Scientist: The target is the valyl-tRNA ligase modifier, with this sequence: MTKILVLCIGLISFSASASADTSYTEIREYVNRTAADYCGKNKACQAEFAQKLIYAYKDGERDKSSRYKNDTLLKRYAKKWNTLECSVAEEKDKAACHSMVDRLVDSYNRGLSTR

The starting minibinder is: DDDDDDDDEEEAKELMEEVVKYLKEKGLKYLEDIFDDDDYYAFVVYIFNSNSNKPKLKLLYEYDDDDDSRYSAYYKGREYRLTREGVLDFIKSQ

The predicted pose of the binder on its target:
């Protein structure tokens, strides 16, 4: 009896559970790594940018049902955020601002690509 | 002819003129900008606190090739999706 129970439980259950948890964990790790890379040791910056990255990811998930192709959605998302955040930035800050938007677009793309 | 597209754009222009008129009446600092590239058009109003060069509120009208007109506002890092009729009310409530 003990040998049969071990075989059935061990083979079937692990694969399904690991897949679901891994997807959520992967996005959380991505967001934290990306914010740390961009902000360095500045924890306030990290927290603020991590929140923006999470919103961008959720925007991508929302847009999965869009009638537009993914490339069109990515182009529009980049143009939108470059417009909103970077067109009013001082010239010396525009390159860093565009780099920030590139990371937001990458997070958005990850949301679009879920399932 | 493309009467529906012209109507939506004209309505957006009229609304944005009302927004700017309100901002002028209140003496609020603002900038306008237009972004027109390929298949995307946006009209933006940046609203500032006095003595600040960072916008406190951004009002956005967007239009794309499939004639999807959208109004939104960005305030304190959040997006508020607005109906055309709610735009002025949102600005006045801030």
């Amino acid at each position: 009896m003990t040998k049969i129970l071990v075989l059935c439980i061990g083979l079937i259950s692990f694969s399904a559970s690991a897949s679901a948890d891994t997807s959520y964990t992967e996005i959380r790790e991505y967001v934290n790594r990306t914010a740390a890379d961009y902000c360095g040791k500045n924890k306030a910056c990290q927290a603020e940018f991590a929140q923006k990255l999470i919103y961008a990811y959720k925007d991508g998930e929302r847009d999965k049902s869009s009638r537009y192709k993914n490339d069109t959605l990515l182009k529009r998302y980049a143009k939108k955020w470059n417009t909103l955040e970077c067109s009013v930035a001082e010239e010396k800050d525009k390159a860093a601002c565009h780099s920030m938007v590139d990371r937001l677009v990458d997070s958005y793309n990850r949301g679009l690509s879920t399932r | 002819d493309d009467d529906d597209d012209d109507d939506d754009e004209e309505e957006a222009k009229e609304l944005m003129e009302e927004v700017v008129k309100y901002l002028k009446e209140k003496g609020l600092k603002y900038l306008e900008d237009i972004f027109d590239d390929d298949d995307y058009y946006a009209f933006v109003v940046y609203i500032f606190n006095s003595n600040s060069n960072k916008p406190k509120l951004k009002l956005l009208y967007e239009y794309d090739d499939d004639d999807d007109s959208r109004y939104s506002a960005y305030y304190k890092g959040r997006e508020y999706r607005l109906t055309r009729e709610g735009v002025l009310d949102f600005i006045k409530s801030q």

Colleague: All the structures and binding effects here come from computation, not measurement.

Scientist: The first trial makes D64T, D66E and S72T in the binder. What would you expect that to do to binding?

Colleague: Probably strengthen it, so this design becomes the baseline. In a binder loop, E66 keeps the aspartate's salt bridge to target R67 and trades a hydrogen bond to target Y68 for bonds to S66 and the R67 backbone. Binder D65 now bonds to Y68. T64 gives up a salt bridge to target R76, and position 72 stays out of contact. Glutamate's longer reach may help, but the substitutions come together, so none can claim the gain.

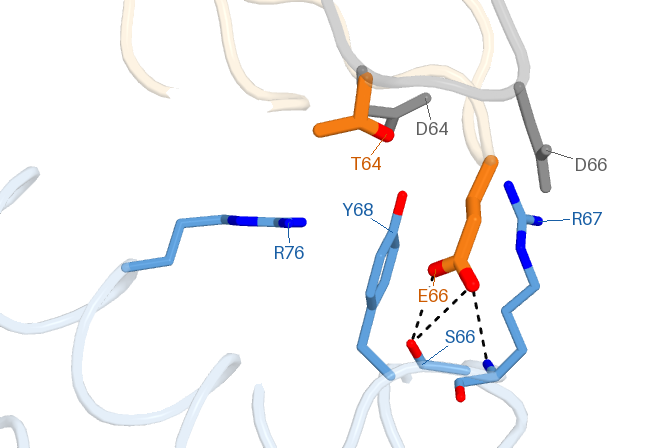
D66E and D64T near target S66, R67, Y68 and R76, with the old binder laid onto the new pose, old side chains gray, new ones orange and target residues blue. In every panel, a dashed line is a polar contact in that particular model; the text counts only contacts that most of the models share.

Scientist: Hypothetically, would D33H, E66D and E79F make the binder better or worse?

Colleague: Far worse, by prediction, with no reliable placement on the target. The substitutions shorten binder E66 at the target's S66–Y68 loop, enlarge E79 against target Y55, and alter D33, which only grazes target T83. The starting design binds in the model with D66, so that reversal alone is a doubtful explanation.

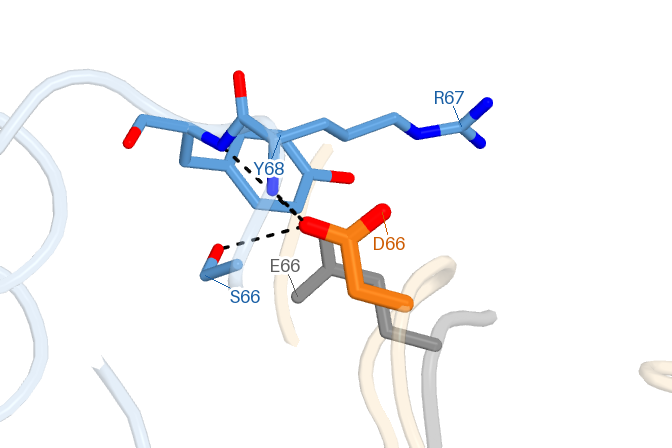
E66D beside target S66, R67 and Y68.

Scientist: Tell me plainly whether V44W, E66N and K76R help or harm.

Colleague: They harm predicted binding severely, leaving the binding mode uncertain. Tryptophan may crowd the spot where binder V44 rests on target L84, and asparagine cannot keep E66's salt bridge to target R67. Binder K76 has only a glancing contact with target E48.

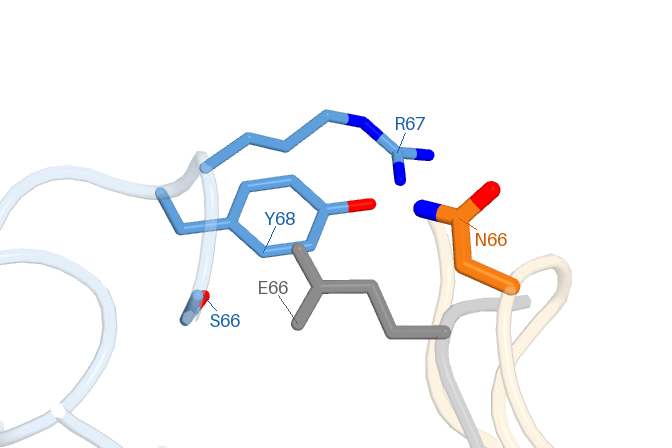
E66N near target S66, R67 and Y68, with the variant laid onto the earlier design's pose.

Scientist: How does S93N rank against the baseline?

Colleague: They look equivalent in the predictions, so the baseline stays. Position 93 is in the binder's second helix, where neither small polar side chain makes lasting contact with the target.

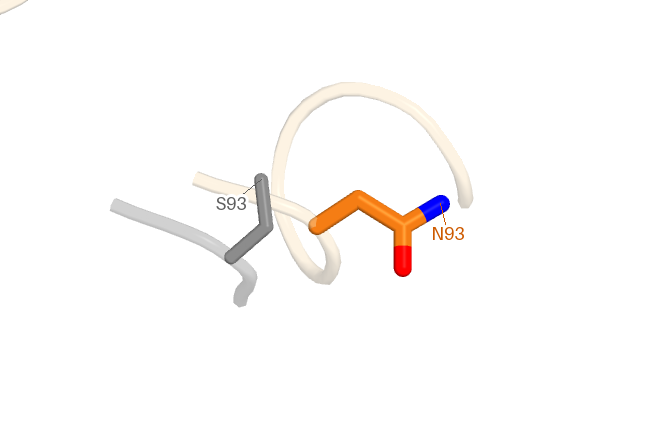
S93N, with no target residue close enough to draw.

Scientist: How would D65K, K76A and E79Y change engagement with the target?

Colleague: They are predicted to weaken it greatly, and no convincing complex emerges. Binder D65 forms a salt bridge to target R67 and a hydrogen bond to Y68, so lysine there could turn attraction into repulsion. The changes to binder K76 and E79, near target E48 and Y55, may also contribute.

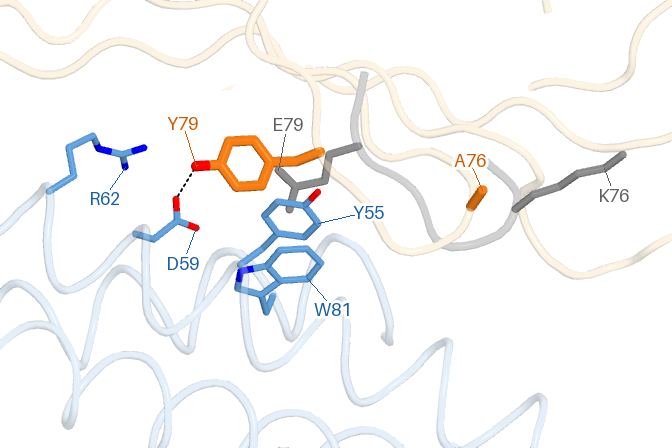
E79Y and K76A, with target Y55, D59, R62 and W81.

Scientist: Is the effect of F35Y, Y40L and D65N on affinity positive, negative or null?

Colleague: Strongly negative in the model, which cannot place the binder with confidence. Binder F35 lies against target K79, Y40 brushes target R76 and K80, and asparagine removes the charge D65 offers target R67. That lost charge is a possible cause, but it isn't tested alone.

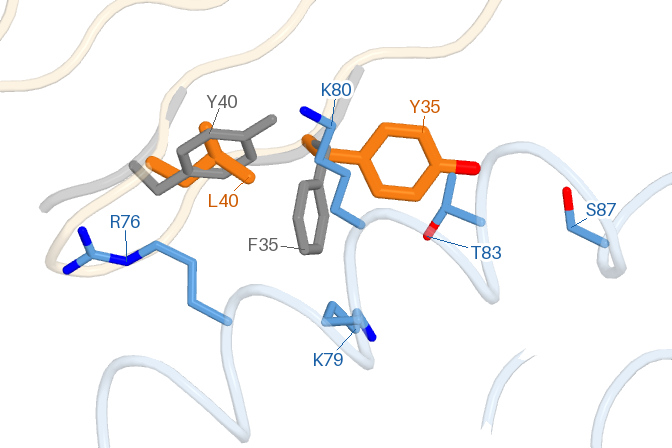
F35Y and Y40L near target R76, K79, K80 and T83, with the variant laid onto the earlier design's pose.

Scientist: What would you expect from F35L, L60E and E79A?

Colleague: Probably weaker binding. Binder L35 keeps contact with target K79 and adds K80, while A79 still touches target Y55. Binder L60 lightly touches target K80 and L84, whereas E60 meets W81 and brings its charge near target E85, which may repel it. The binder shifts, losing hydrogen bonds from its Y46 to target S87 and from its E66 to target S66 and R67.

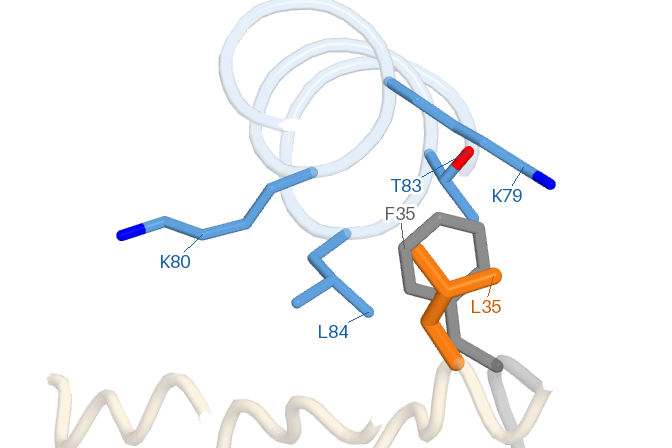
F35L beside target K79, K80, T83 and L84.

Scientist: Would F35S, L60I and E79K make it better or worse?

Colleague: Worse, the predictions say. Binder K79 turns an unfavorable charge pairing with target D59 into a salt bridge and adds a backbone hydrogen bond to Y55, while I60 settles against target L84. But serine at binder position 35 scarcely reaches target K79. Losing that ring's packing may outweigh the gains; a new salt bridge doesn't guarantee a better design.

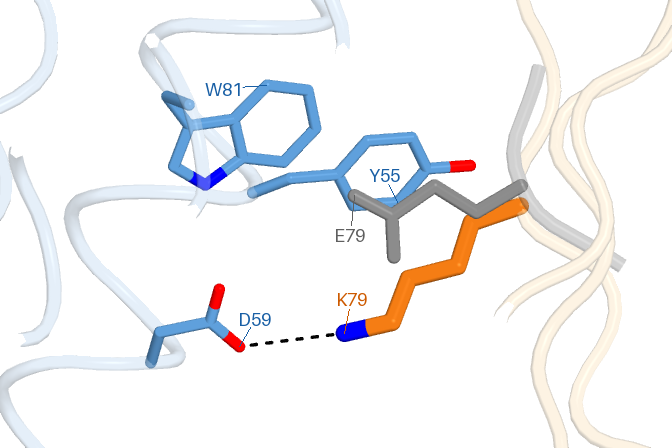
E79K with target Y55, D59 and W81.

Scientist: Does E9L help or harm?

Colleague: Neither, really, as modelled, and it isn't kept. Position 9 in the binder's first helix has no lasting target contact, whether charged or hydrophobic. Binder L60 gains packing against target K80, to no evident benefit.

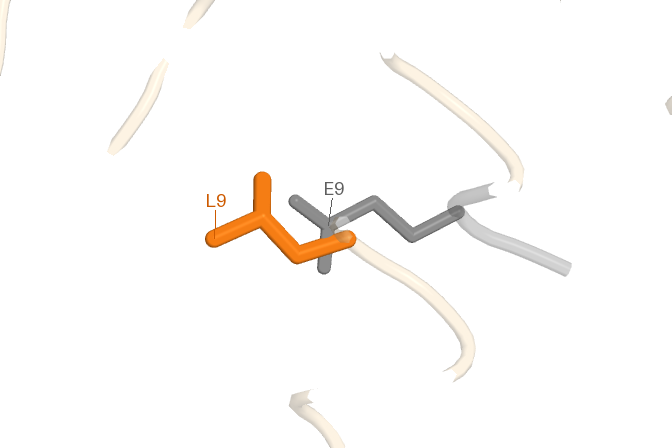
E9L, with no target residue near enough to show.

Scientist: Which binds more strongly, D39E or the baseline?

Colleague: They are predicted to be about level, so D39 stays. In this binder loop, either acid lies against target Y68 and hydrogen-bonds to it, so the extra length seems to add nothing.

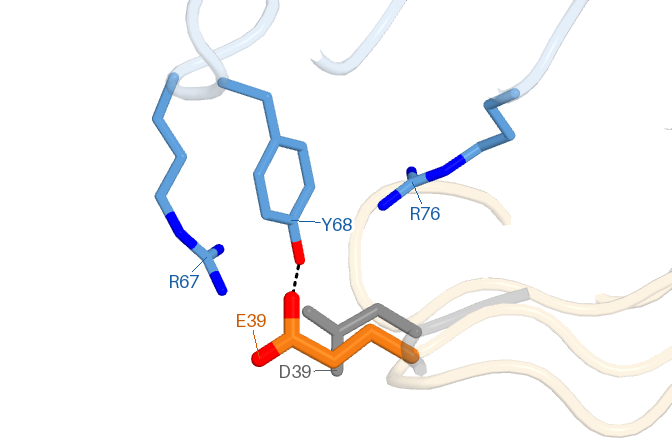
D39E near target R67, Y68 and R76.

Scientist: How would E62Q change engagement?

Colleague: It weakens the computed engagement. E62, on the binder's third strand, forms a salt bridge with target K80. Glutamine is similar in size but neutral, and hardly meets that lysine. The binder shifts, and its D65 and E66 lose hydrogen bonds to target Y68 and S66. This lone substitution suggests the charge helps hold the binder in position.

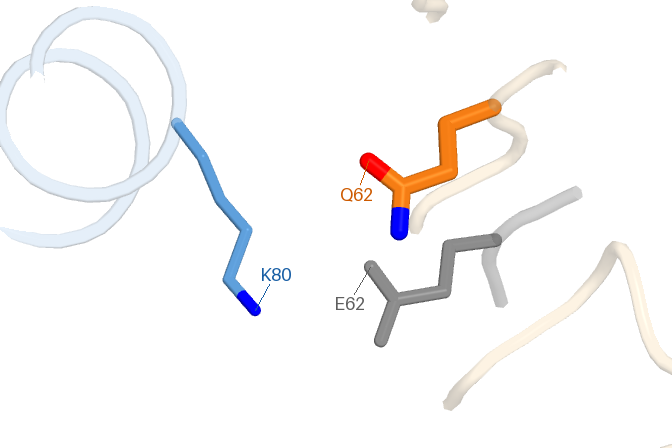
E62Q beside target K80.

Scientist: Are D33E, K76M and E79F positive, negative or null for affinity?

Colleague: Heavily negative by prediction, with no dependable binding arrangement. Binder D33 and K76 only skim target T83 and E48, while E79 rests on target Y55. Both trials containing E79F fare this way, so the ring may fit badly, though each also changes position 33.

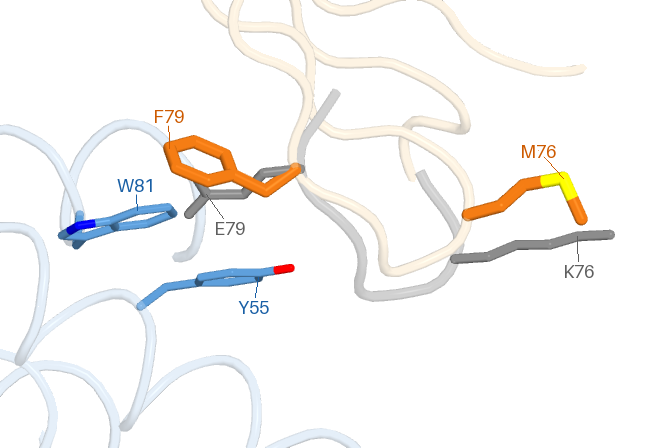
E79F and K76M, with target Y55 and W81.

Scientist: What would you expect E66R to do?

Colleague: Probably weaken binding. Binder R66 finds hydrogen bonds to target S65, but gives up glutamate's contacts with target S66, R67 and Y68, including the salt bridge. A positive side chain seems poorly suited to a loop presenting its own arginine.

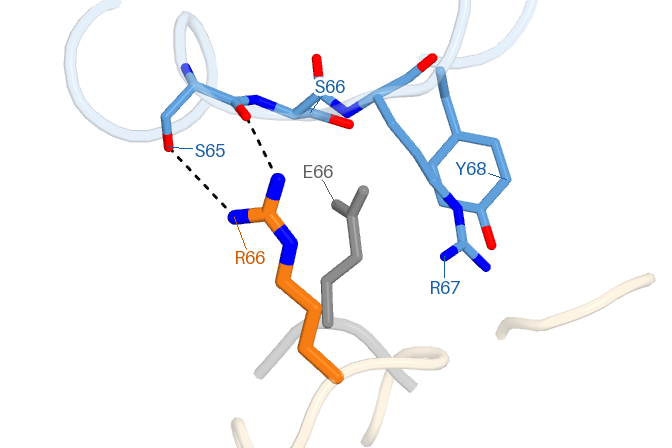
E66R with target S65, S66, R67 and Y68.

Scientist: Would Y46K, F48L and N53Q leave the binder better or worse?

Colleague: Worse, in the model. Y46, on the binder's second strand, hydrogen-bonds to target S87 and the T83 backbone and covers L84 and V88. Lysine retains only L84, through packing and a backbone hydrogen bond. Binder position 48 has no lasting contact either way, and Q53 loses a faint touch on target V88 and E90. The reduced coverage at position 46 is a plausible cause.

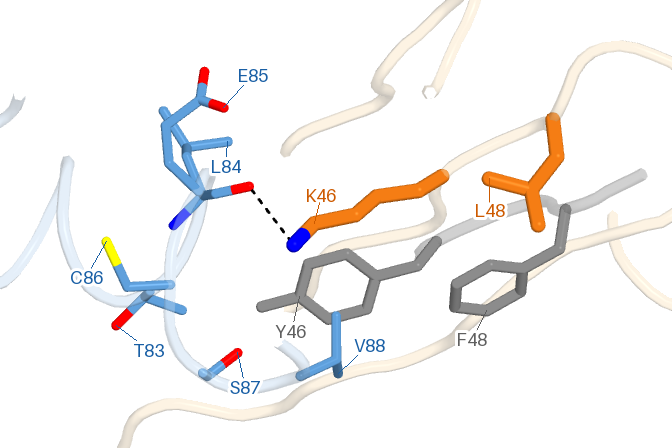
Y46K and F48L near target T83, L84, S87 and V88.

Scientist: Plainly, does E79I help or harm?

Colleague: It harms predicted binding. On the binder's fifth strand, isoleucine keeps contact with target Y55, adds K52 and removes the like charge near D59, all of which sounds favorable. Elsewhere, binder Y46 loses its hydrogen bond to target S87, and E66 its packing on target R67. The local contacts don't explain the result.

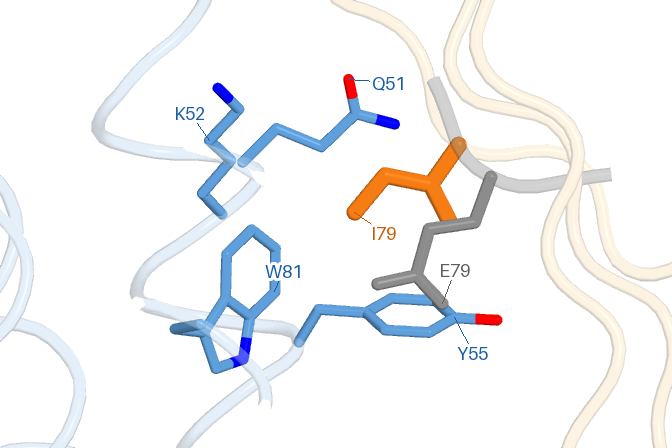
E79I with target Q51, K52, Y55 and W81.

Scientist: How do E62G, Y74G and E79D together rank against the baseline?

Colleague: The baseline is predicted to bind far more strongly; the variant has no trustworthy fit. The glycines remove binder E62's salt bridge to target K80 and Y74's ring from target W81 and L84, and may also loosen the binder's strands. Aspartate shortens the binder side chain facing target Y55.

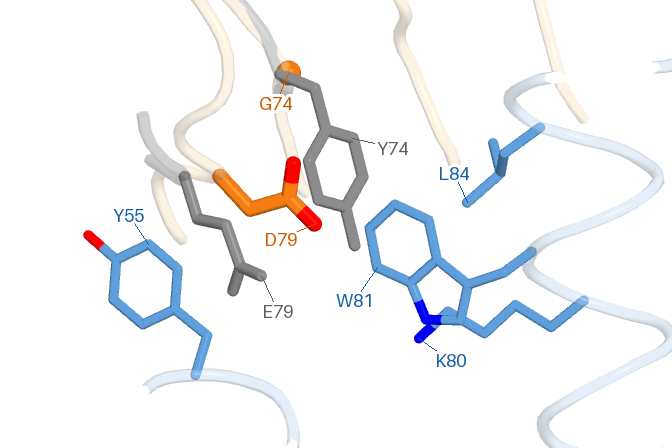
E79D and Y74G near target Y55, K80, W81 and L84, with the variant laid onto the earlier design's pose.

Scientist: How would Y40S, F48Y and E66D change engagement?

Colleague: They weaken it sharply in the prediction, leaving the binder's position unresolved. Serine removes binder Y40's ring near target R76 and K80, while F48 has no lasting contact to lose. Shortening binder E66 may again cost its hold on target S66 and R67, but E66D never appears alone.

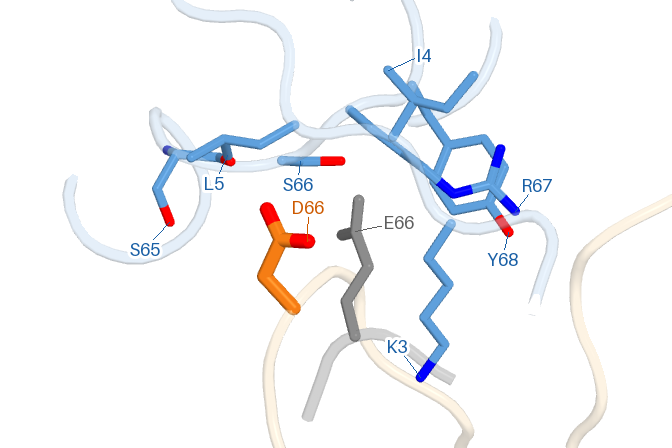
E66D with target S65, S66, R67 and Y68.

Scientist: Is the effect of F35Y, D38G and Y46H positive, negative or null?

Colleague: Positive for predicted affinity, and this becomes the baseline. Binder H46 hydrogen-bonds to the backbone of target T83 and L84 and still touches V88, though the S87 bond goes. Y35 keeps a ring against target K79, and position 38 remains out of contact. Binder D33 and V44 now rest on target T83, D37 gains a salt bridge to target R76, and E79 leaves target Y55 and D59. Histidine's compact polar ring may allow closer seating, but the credit can't be divided.

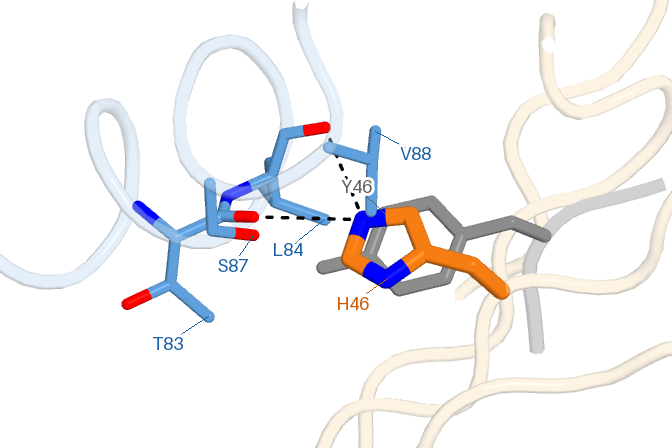
Y46H with target T83, L84, S87 and V88.

Scientist: What would you expect A42M to do?

Colleague: Probably strengthen binding by a large margin, and it is kept. Alanine on the binder's second strand makes no lasting target contact, whereas methionine reaches target K79, K80 and T83. Lysines have hydrocarbon stems beneath their charged tips, and the flexible, nonpolar methionine seems to fill a gap against them. Here the gain belongs to a single substitution.

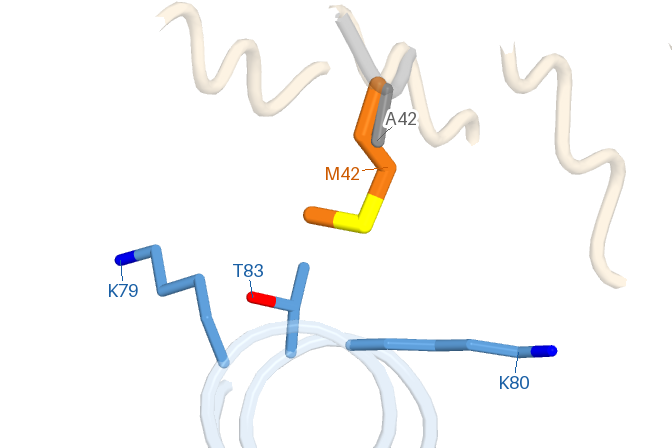
A42M with target K79, K80 and T83.

Scientist: Which design is best overall?

Colleague: That one, carrying F35Y, D38G, A42M, Y46H, D64T, D66E and S72T. It is predicted to bind far better than the start, with a confidently modelled interface. Its sequence is: DDDDDDDDEEEAKELMEEVVKYLKEKGLKYLEDIYDDGDYYMFVVHIFNSNSNKPKLKLLYEYTDEDDSRYTAYYKGREYRLTREGVLDFIKSQ

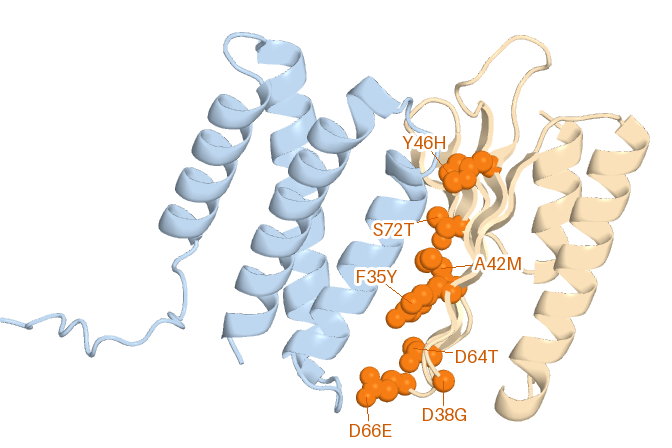
The whole final complex, with the target pale blue, the binder pale orange and side chains that differ from the start as orange spheres.

Scientist: So what does this target want from a binder?

Colleague: The predictions favor a sheet that covers the target's helical stretch from K79 to V88. The clearest gain is methionine at binder position 42, against target K79, K80 and T83. Around it, the best design has nonpolar V44 and L60 on target L84, aromatic Y35 on K79 and Y74 on W81 and L84, and a hydrogen-bonding ring at position 46 facing the target backbone.

They also favor acids at the edges: binder E62 for target K80, and E66 with D65 for the target's S66–Y68 loop. Binder D37 and K58 add salt bridges to target R76 and E85, though neither is substituted in these trials.

They argue against neutralizing binder E62, putting arginine at 66 or isoleucine at 79, and, less certainly, removing the charge at 65 or the rings at 35, 46 and 74. Changes at binder positions 9 and 93, away from the interface, bring no predicted benefit.